The surface this nanobody covered on CbiX, a bacterial cobalamin biosynthesis protein, was mostly one face of a helix, where hydrophobic and charged side chains lay close together, plus a neighboring strand and part of another helix. All structures and binding outcomes here were computed predictions, not measurements.

Target sequence: MARALIIVDHGSRRPEAHAHLLWIAEQVRQRAPELGVYVAHMELAEPSIDTAIDSCVKDGASEIQVHPLFLVPGHHLTQDIPALIQRSSERHPGVRIRMTDAVGSVADLADLILRTL

Starting nanobody: DVQLVESGGGLVQPGGSLRLSCAYSGSIDNIFAFDWYRQAPGKERELVAGILGFGSGYADSTNYADSVKGRFTISRDSAKNTVYLQMNSLKPEDTAVYYCNAPELKPWRLRSYWGQGTQVTVSS

This is the structural model for those sequences.
Amino acid sequence: MARALIIVDHGSRRPEAHAHLLWIAEQVRQRAPELGVYVAHMELAEPSIDTAIDSCVKDGASEIQVHPLFLVPGHHLTQDIPALIQRSSERHPGVRIRMTDAVGSVADLADLILRTL
Amino acid sequence: DVQLVESGGGLVQPGGSLRLSCAYSGSIDNIFAFDWYRQAPGKERELVAGILGFGSGYADSTNYADSVKGRFTISRDSAKNTVYLQMNSLKPEDTAVYYCNAPELKPWRLRSYWGQGTQVTVSS
Repeated sequence: MARALIIVDHGSRRPEAHAHLLWIAEQVRQRAPELGVYVAHMELAEPSIDTAIDSCVKDGASEIQVHPLFLVPGHHLTQDIPALIQRSSERHPGVRIRMTDAVGSVADLADLILRTL
Repeated sequence: DVQLVESGGGLVQPGGSLRLSCAYSGSIDNIFAFDWYRQAPGKERELVAGILGFGSGYADSTNYADSVKGRFTISRDSAKNTVYLQMNSLKPEDTAVYYCNAPELKPWRLRSYWGQGTQVTVSS
């Protein structure tokens, strides 16, 4: 059974934003080598979440978790991503697709902030 | 394609030191990180150290497994296309095959290039 994680940011045309997302994704992969680690964007850059999900399935994933790399909740967390996941689940019966908590909503965020002092 | 070749392994007494080298070549323009992993007999491959961020506009950052912090140092020399792992205060538990790894996003998944591995044996 293959497990995939898709790390999602808002998207940007700036190369620096892409580089930062890759920097995060690699550190996650290092810590969880059993996961297939993918990236996606809500807009402005490839791939979309839909395309990333299709890639996960093509690579043999049976479980996909979509992690929003957002600090604050908004339409993407409450509406857009859940709707996308519903449609993608219909396209890929037999694959479990779920959204995780966003990075900004995890309790450990305060500890991370304090480490930067 | 990226090619990685490890060297510098060998037999060393406990408390000793070795420096591993990973020479890299090929289509390296999109490589943003190098990692060292190790695998002991009967165990799964585990991360030892990583160096990442070069070519990204960020300063390079390094990270280490808890079991090697303070004893091992990862570094790179871009002029020589080589990544190093300096291993000090070696213990029998460090005995493993050590692998160099480089991730690349392809197309939307991080995928790895691996070296062939180099054996490190720590024994009296």

Numbering runs sequentially along each chain, without an antibody scheme. Each step mutated the best binder so far, called the template.

Step 1 changed proline 107 to asparagine in CDR3, where the proline had no consistent contact with the target. Computationally, the mutant bound far more favorably and became the template. Asn107 only grazed target Ser55, but the binder shifted, gaining packing against target Pro15, Ala19 and Gln30 while its Asp35 lost its polar contacts. Removing proline's backbone constraint may have let the loop settle better.

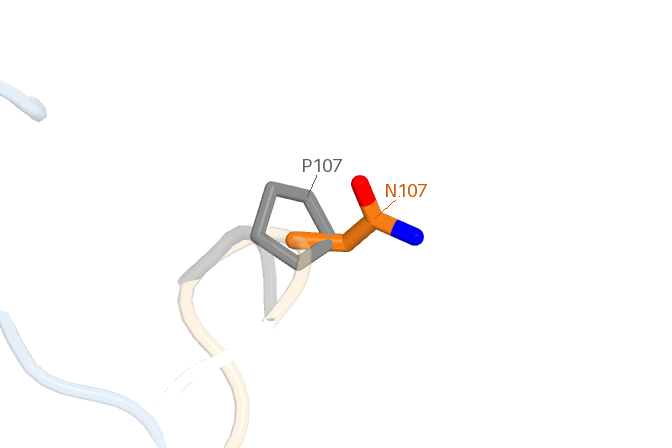
Proline 107 to asparagine, with the old side chain gray and the new one orange; target residues, otherwise blue, are too distant to appear. Dashes in these pictures mark polar contacts in a single prediction; some don't hold up in repeat predictions, and the text doesn't count them.

Step 2 changed phenylalanine 32 to tyrosine, at a CDR1 position resting on target Leu22 and Glu26. The prediction was that binding would weaken sharply with this mutation, so it was dropped. No reliable pose emerged. The added hydroxyl may have been hard to accommodate in this template.

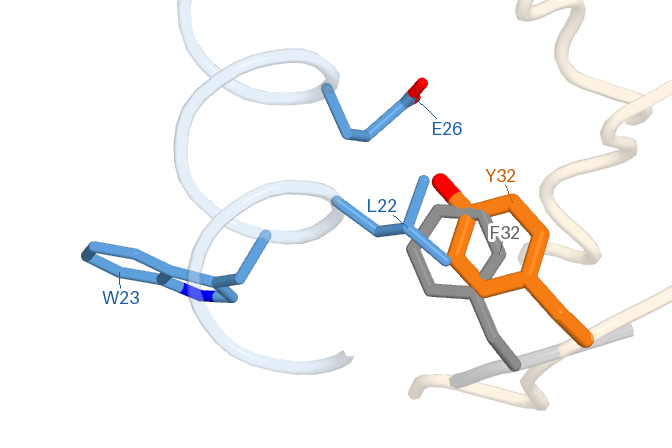
Phenylalanine 32 to tyrosine, beside target Leu22, Trp23 and Glu26.

Step 3 changed leucine 110 to histidine in CDR3. The leucine lay against target Ala25, Glu26, Val37 and Tyr38, and hydrogen-bonded backbone to backbone with Val37. The mutation greatly weakened predicted binding and was discarded. The binder could not be placed with confidence, perhaps because a polar ring suited this niche between helix and strand poorly.

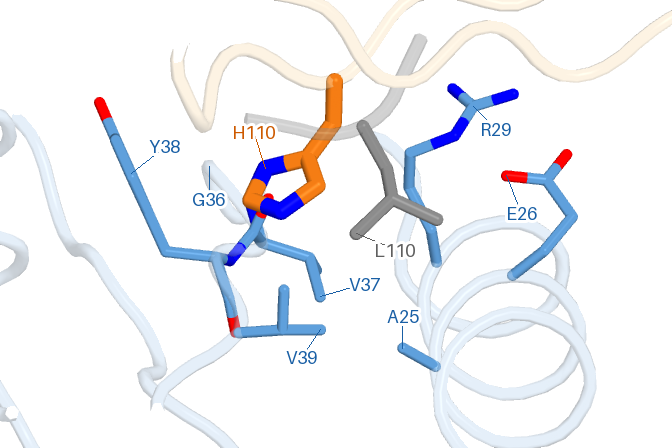
Leucine 110 to histidine, overlaid on the template's pose near target Ala25, Glu26, Val37 and Tyr38.

Step 4 changed serine 112 to arginine, replacing a CDR3 residue hydrogen-bonded to target Arg29. In the calculation, this binder compared very unfavorably with the template, which stayed. Its pose was uncertain, but a long, positive side chain could have both crowded and repelled Arg29.

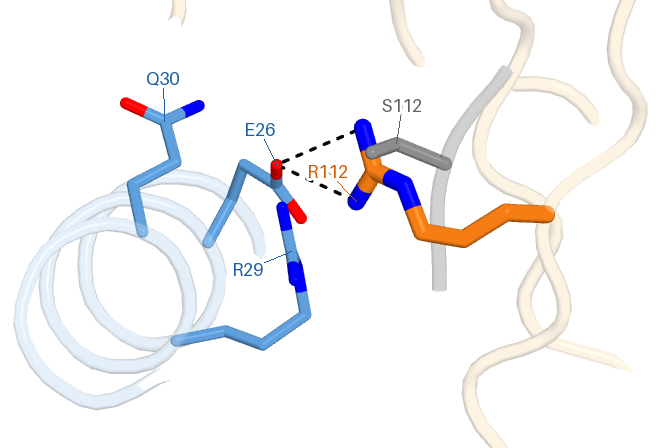
Serine 112 to arginine, with target Glu26, Arg29 and Gln30.

Step 5 combined phenylalanine 32 to tyrosine with leucine 52 to phenylalanine and glycine 53 to glutamine, both in CDR2. Phe32 had touched target Leu22 and Glu26, Leu52 had touched target Ala19 and Trp23, and Gly53 had no regular partner. With all three introduced, binding was expected to improve, and this became the template.

In a shifted pose, Tyr32 kept target Leu22, Phe52 spread across target Leu22, Trp23 and Glu26, and Gln53 made no lasting contact. Binder Asp35 regained its bonds to target Arg29 and Gln30. The ring at 52 plausibly covered the helix better, though this step could not assign credit.

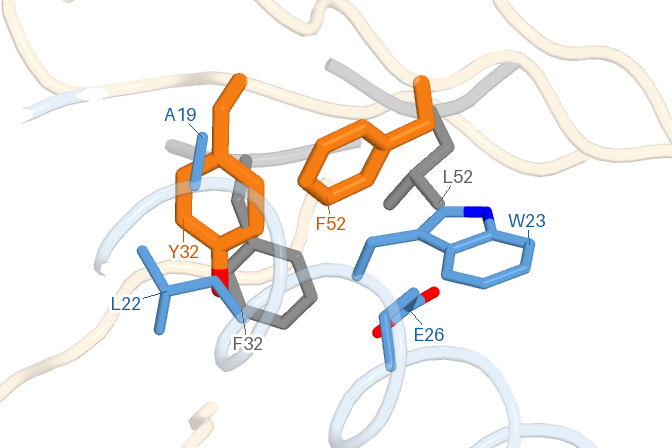
Leucine 52 to phenylalanine and phenylalanine 32 to tyrosine near target Ala19, Leu22, Trp23 and Glu26, with the old binder overlaid on the new pose.

Step 6 changed tyrosine 32 to glutamate, phenylalanine 52 to glycine and asparagine 101 to tryptophan. The rings had covered the patch around target Leu22, while Asn101 in CDR3 hydrogen-bonded to target Arg29. The combination weakened modelled binding and was not kept. The binder moved: Glu32 touched target Leu22 and hydrogen-bonded to His18, Gly52 lost contact, and Trp101 took over target Leu22, Trp23 and Glu26. That substitute packing may not have repaid the lost bonds to Arg29.

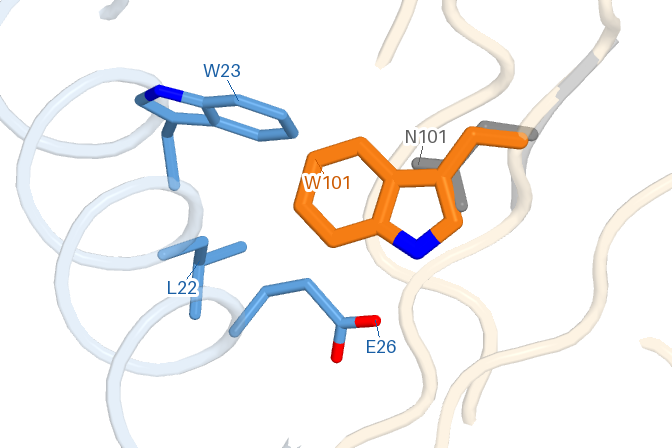
Asparagine 101 to tryptophan near target Leu22, Trp23 and Glu26, with the old binder overlaid on the new pose.

Step 7 changed alanine 33 to methionine, at a CDR1 position without persistent target contact. Computed binding was far less favorable, and the template stood. Met33 reached target Leu22 and Glu26, but binder Asp35 and Asn101 lost their bonds to target Arg29, as did binder Asn63 to target Gln30. The extra bulk probably disturbed this polar network.

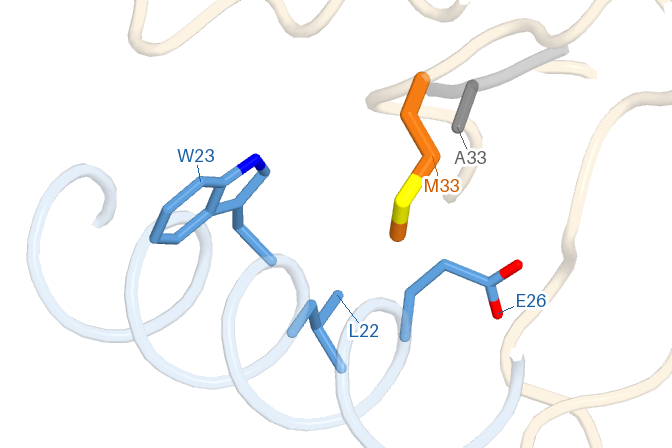
Alanine 33 to methionine, with target Leu22, Trp23 and Glu26.

Step 8 changed aspartate 35 to tyrosine in CDR1. The aspartate, although near the like-charged target Glu26, formed a salt bridge with Arg29 and a hydrogen bond with Gln30. Binding was predicted to fall steeply with tyrosine there, so aspartate stayed. There was no trustworthy pose, but losing the charge that paired with Arg29 was a likely cause.

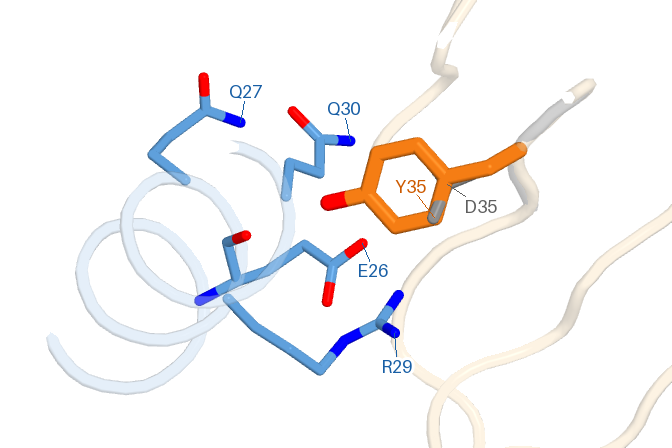
Aspartate 35 to tyrosine, overlaid on the template's pose near target Glu26, Arg29 and Gln30.

Step 9 changed phenylalanine 54 to valine, removing a CDR2 ring that leaned on target Ala19 and Trp23. This severely weakened predicted binding and was rejected. The pose was unresolved; valine may have been too short to fill the ring's place.

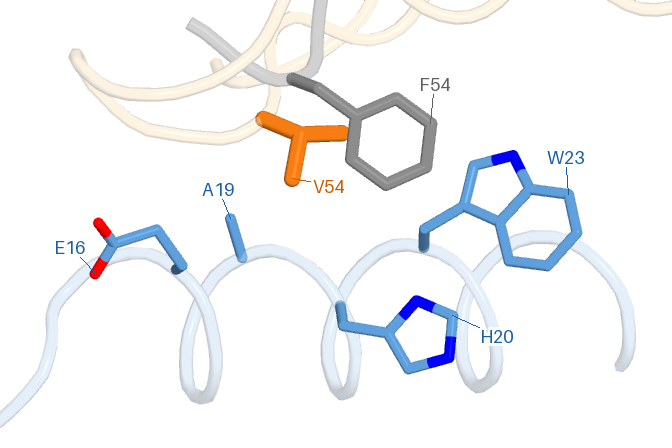
Phenylalanine 54 to valine, with target Glu16, Ala19, His20 and Trp23.

Step 10 changed proline 103 to arginine, asparagine 107 to aspartate and leucine 110 to valine, all in CDR3. Pro103 had rested on target Glu26, Asn107 had brushed target Tyr38 and Ser55, and Leu110 had contacted target Ala25, Glu26, Arg29 and Val37. Computationally, the mutant bound much less favorably and was set aside. Without a dependable pose, contacts could not explain the loss or single out a mutation.

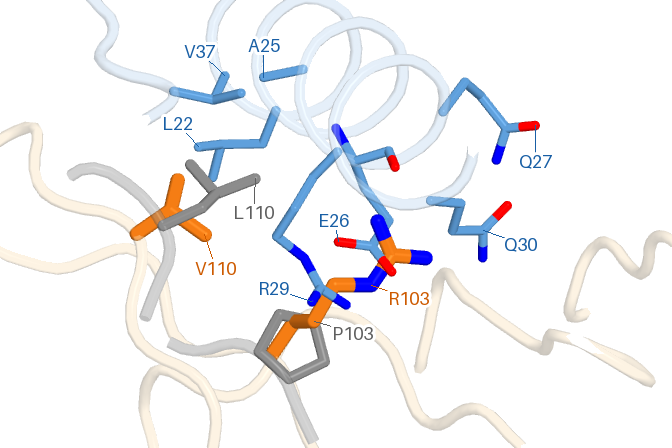
Leucine 110 to valine and proline 103 to arginine, overlaid on the template's pose near target Ala25, Glu26, Arg29 and Val37.

Step 11 changed phenylalanine 54 to leucine, again replacing the ring on target Ala19 and Trp23. With leucine, binding was expected to weaken, so the template held. Leu54 lay against target Pro15 and Glu16 instead, and binder Asp35 lost its bonds. Hydrophobicity alone apparently could not replace the ring's flat face.

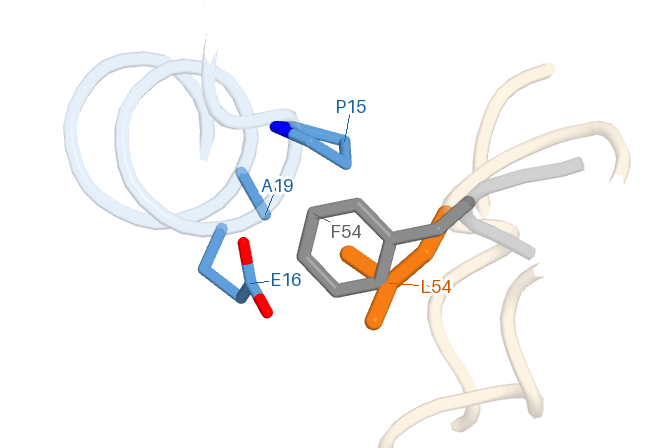
Phenylalanine 54 to leucine near target Pro15, Glu16 and Ala19, with the old binder overlaid on the new pose.

Step 12 changed tryptophan 108 to alanine in CDR3. The tryptophan touched target Pro47 and Thr51, and its backbone hydrogen-bonded to that of Val39. The mutation improved predicted binding and joined the template. Ala108 kept the backbone bond and sat against target Pro47 and Ala52, while binder Asn107 gained a backbone hydrogen bond to target Ser55. A smaller side chain may have let the loop seat more closely.

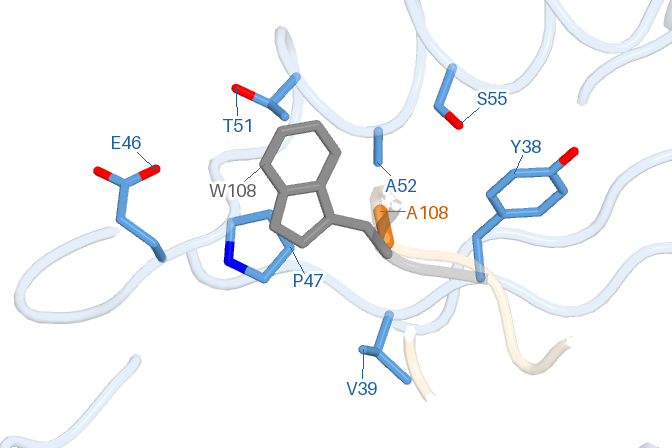
Tryptophan 108 to alanine, with target Val39, Pro47, Thr51, Ala52 and Ser55.

Step 13 tried aspartate 35 to tyrosine on this template, where the aspartate still bonded to target Arg29 and Gln30. Modelled binding was far less favorable, and the mutation was dropped. Tyr35 merely skimmed target Trp23, while binder Leu47 and Asn63 lost target Gln30 and binder Asn101 lost its bond to target Arg29. The aspartate seemed to fit this polar cluster in a way a bulky, neutral ring could not.

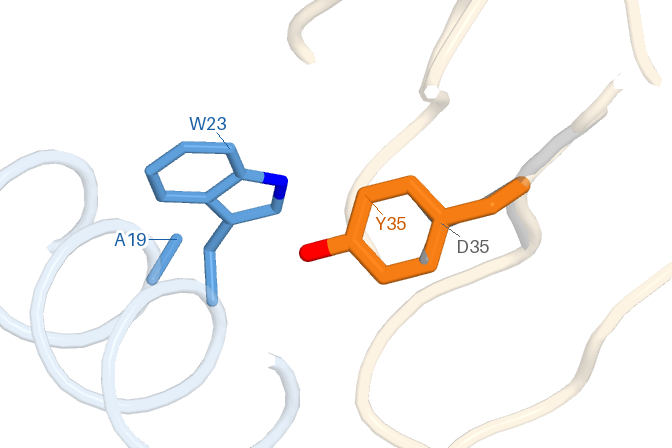
Aspartate 35 to tyrosine near target Ala19 and Trp23, with the old binder overlaid on the new pose.

Step 14 changed asparagine 107 to histidine, at the backbone hydrogen bond to target Ser55. The prediction was that binding would stay about the same, and asparagine was retained. His107 made the same bond, suggesting that the backbone mattered more here than the side chain.

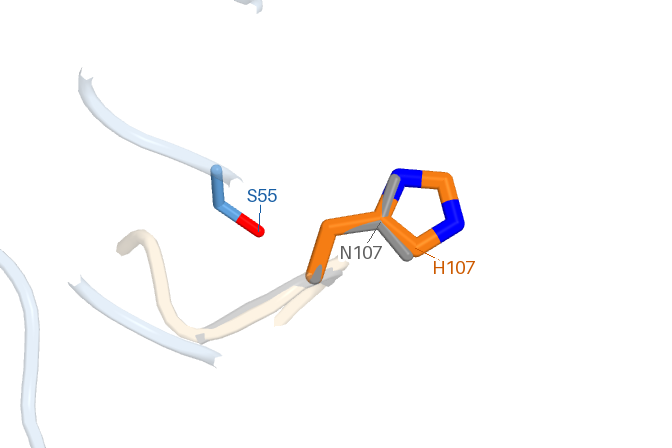
Asparagine 107 to histidine, beside target Ser55.

Step 15 revisited phenylalanine 54 to valine, with the ring now touching target Ala19, His20 and Trp23. The mutation greatly weakened computed binding and was left out. Val54 touched only target Pro15, and binder Asp35 lost its bonds, as it had with leucine at 54. The ring probably helped position the whole binder along the helix.

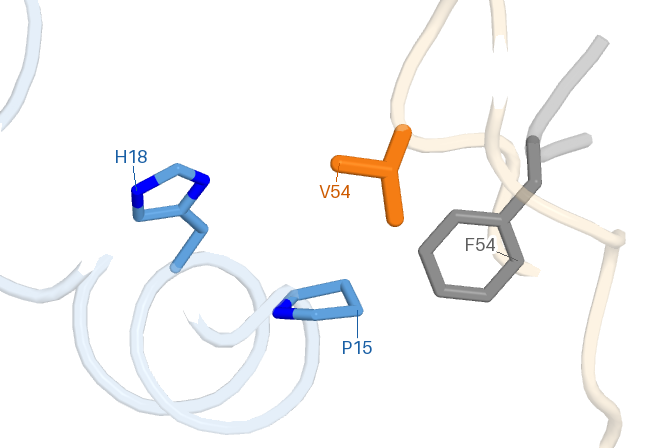
Phenylalanine 54 to valine near target Pro15 and His18, with the old binder overlaid on the new pose.

Step 16 changed glutamate 104 to glutamine, at a CDR3 position with no stable target partner. Computationally, this binder compared favorably with the template and replaced it. Gln104 found no partner either, and binder Pro103 and Leu105 lost packing on target Glu26 and Val39, respectively, so contacts did not explain the gain. Less repulsion from the target's acidic residues was one possibility.

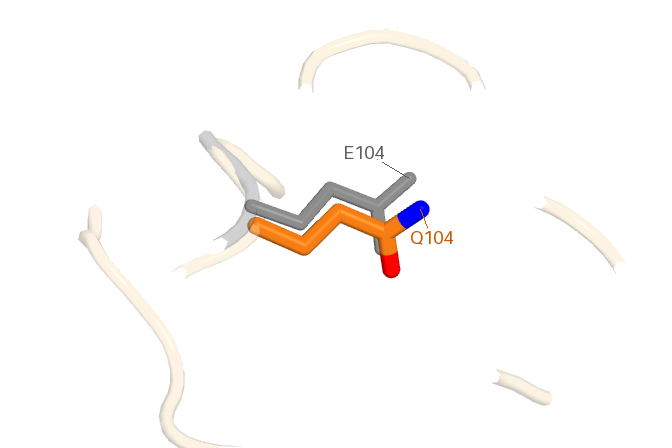
Glutamate 104 to glutamine, with no target residue near enough to show.

Step 17 changed phenylalanine 52 to leucine, taking away the ring on target Leu22, Trp23 and Glu26. With this reversal, binding was expected to weaken greatly, so phenylalanine stayed. The pose shifted, Leu52 had no sustained contact, and binder Asp35 lost its salt bridge. This supported a role for Phe52 in step 5. Since both designs pairing Tyr32 with Leu52 fared badly, the tyrosine may have depended on that ring.

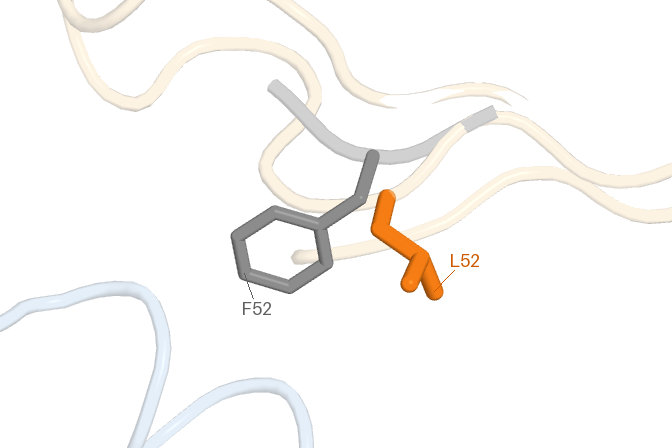
Phenylalanine 52 to leucine, with the old binder overlaid on the new pose and no target residue near enough to show.

The best design came from step 16 and was predicted to bind far better than the start, with a confidently modelled interface. Its new residues were Tyr32, Phe52, Gln53, Gln104, Asn107 and Ala108.

Final nanobody: DVQLVESGGGLVQPGGSLRLSCAYSGSIDNIYAFDWYRQAPGKERELVAGIFQFGSGYADSTNYADSVKGRFTISRDSAKNTVYLQMNSLKPEDTAVYYCNAPQLKNARLRSYWGQGTQVTVSS

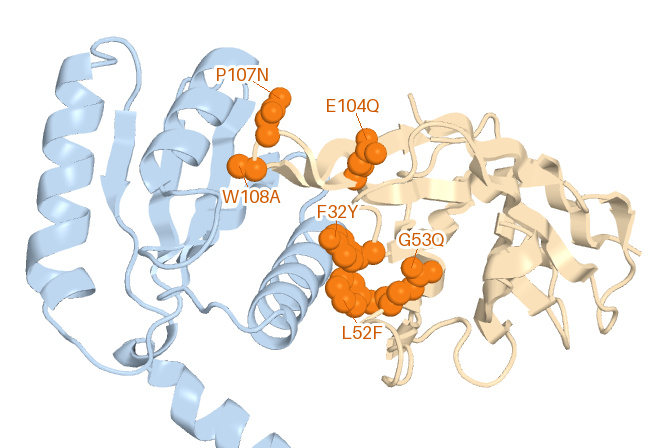
The final complex, with the target pale blue, the binder pale orange and the mutated side chains as orange spheres.

Overall, the predictions favored aromatic rings at binder positions 52 and 54, covering target Ala19, Leu22 and Trp23. Further along the helix, they favored compact polar partners for target Arg29 and Gln30: binder Asp35, supported by Asn63, Asn101 and Ser112. In CDR3, they favored neutral glutamine at 104, asparagine or histidine over proline at 107, a small residue at 108 and leucine at 110, with the backbones of the latter two pairing with the target strand. Binder Arg109 and Arg111 formed salt bridges with target Asp59, but were never varied.

The predictions argued against aliphatic replacements at 52 or 54, histidine at 110, and bulky residues at 33, 35 or 112. Extra packing was no guarantee of better predicted binding, particularly when it came from enlarging a side chain beside the polar cluster.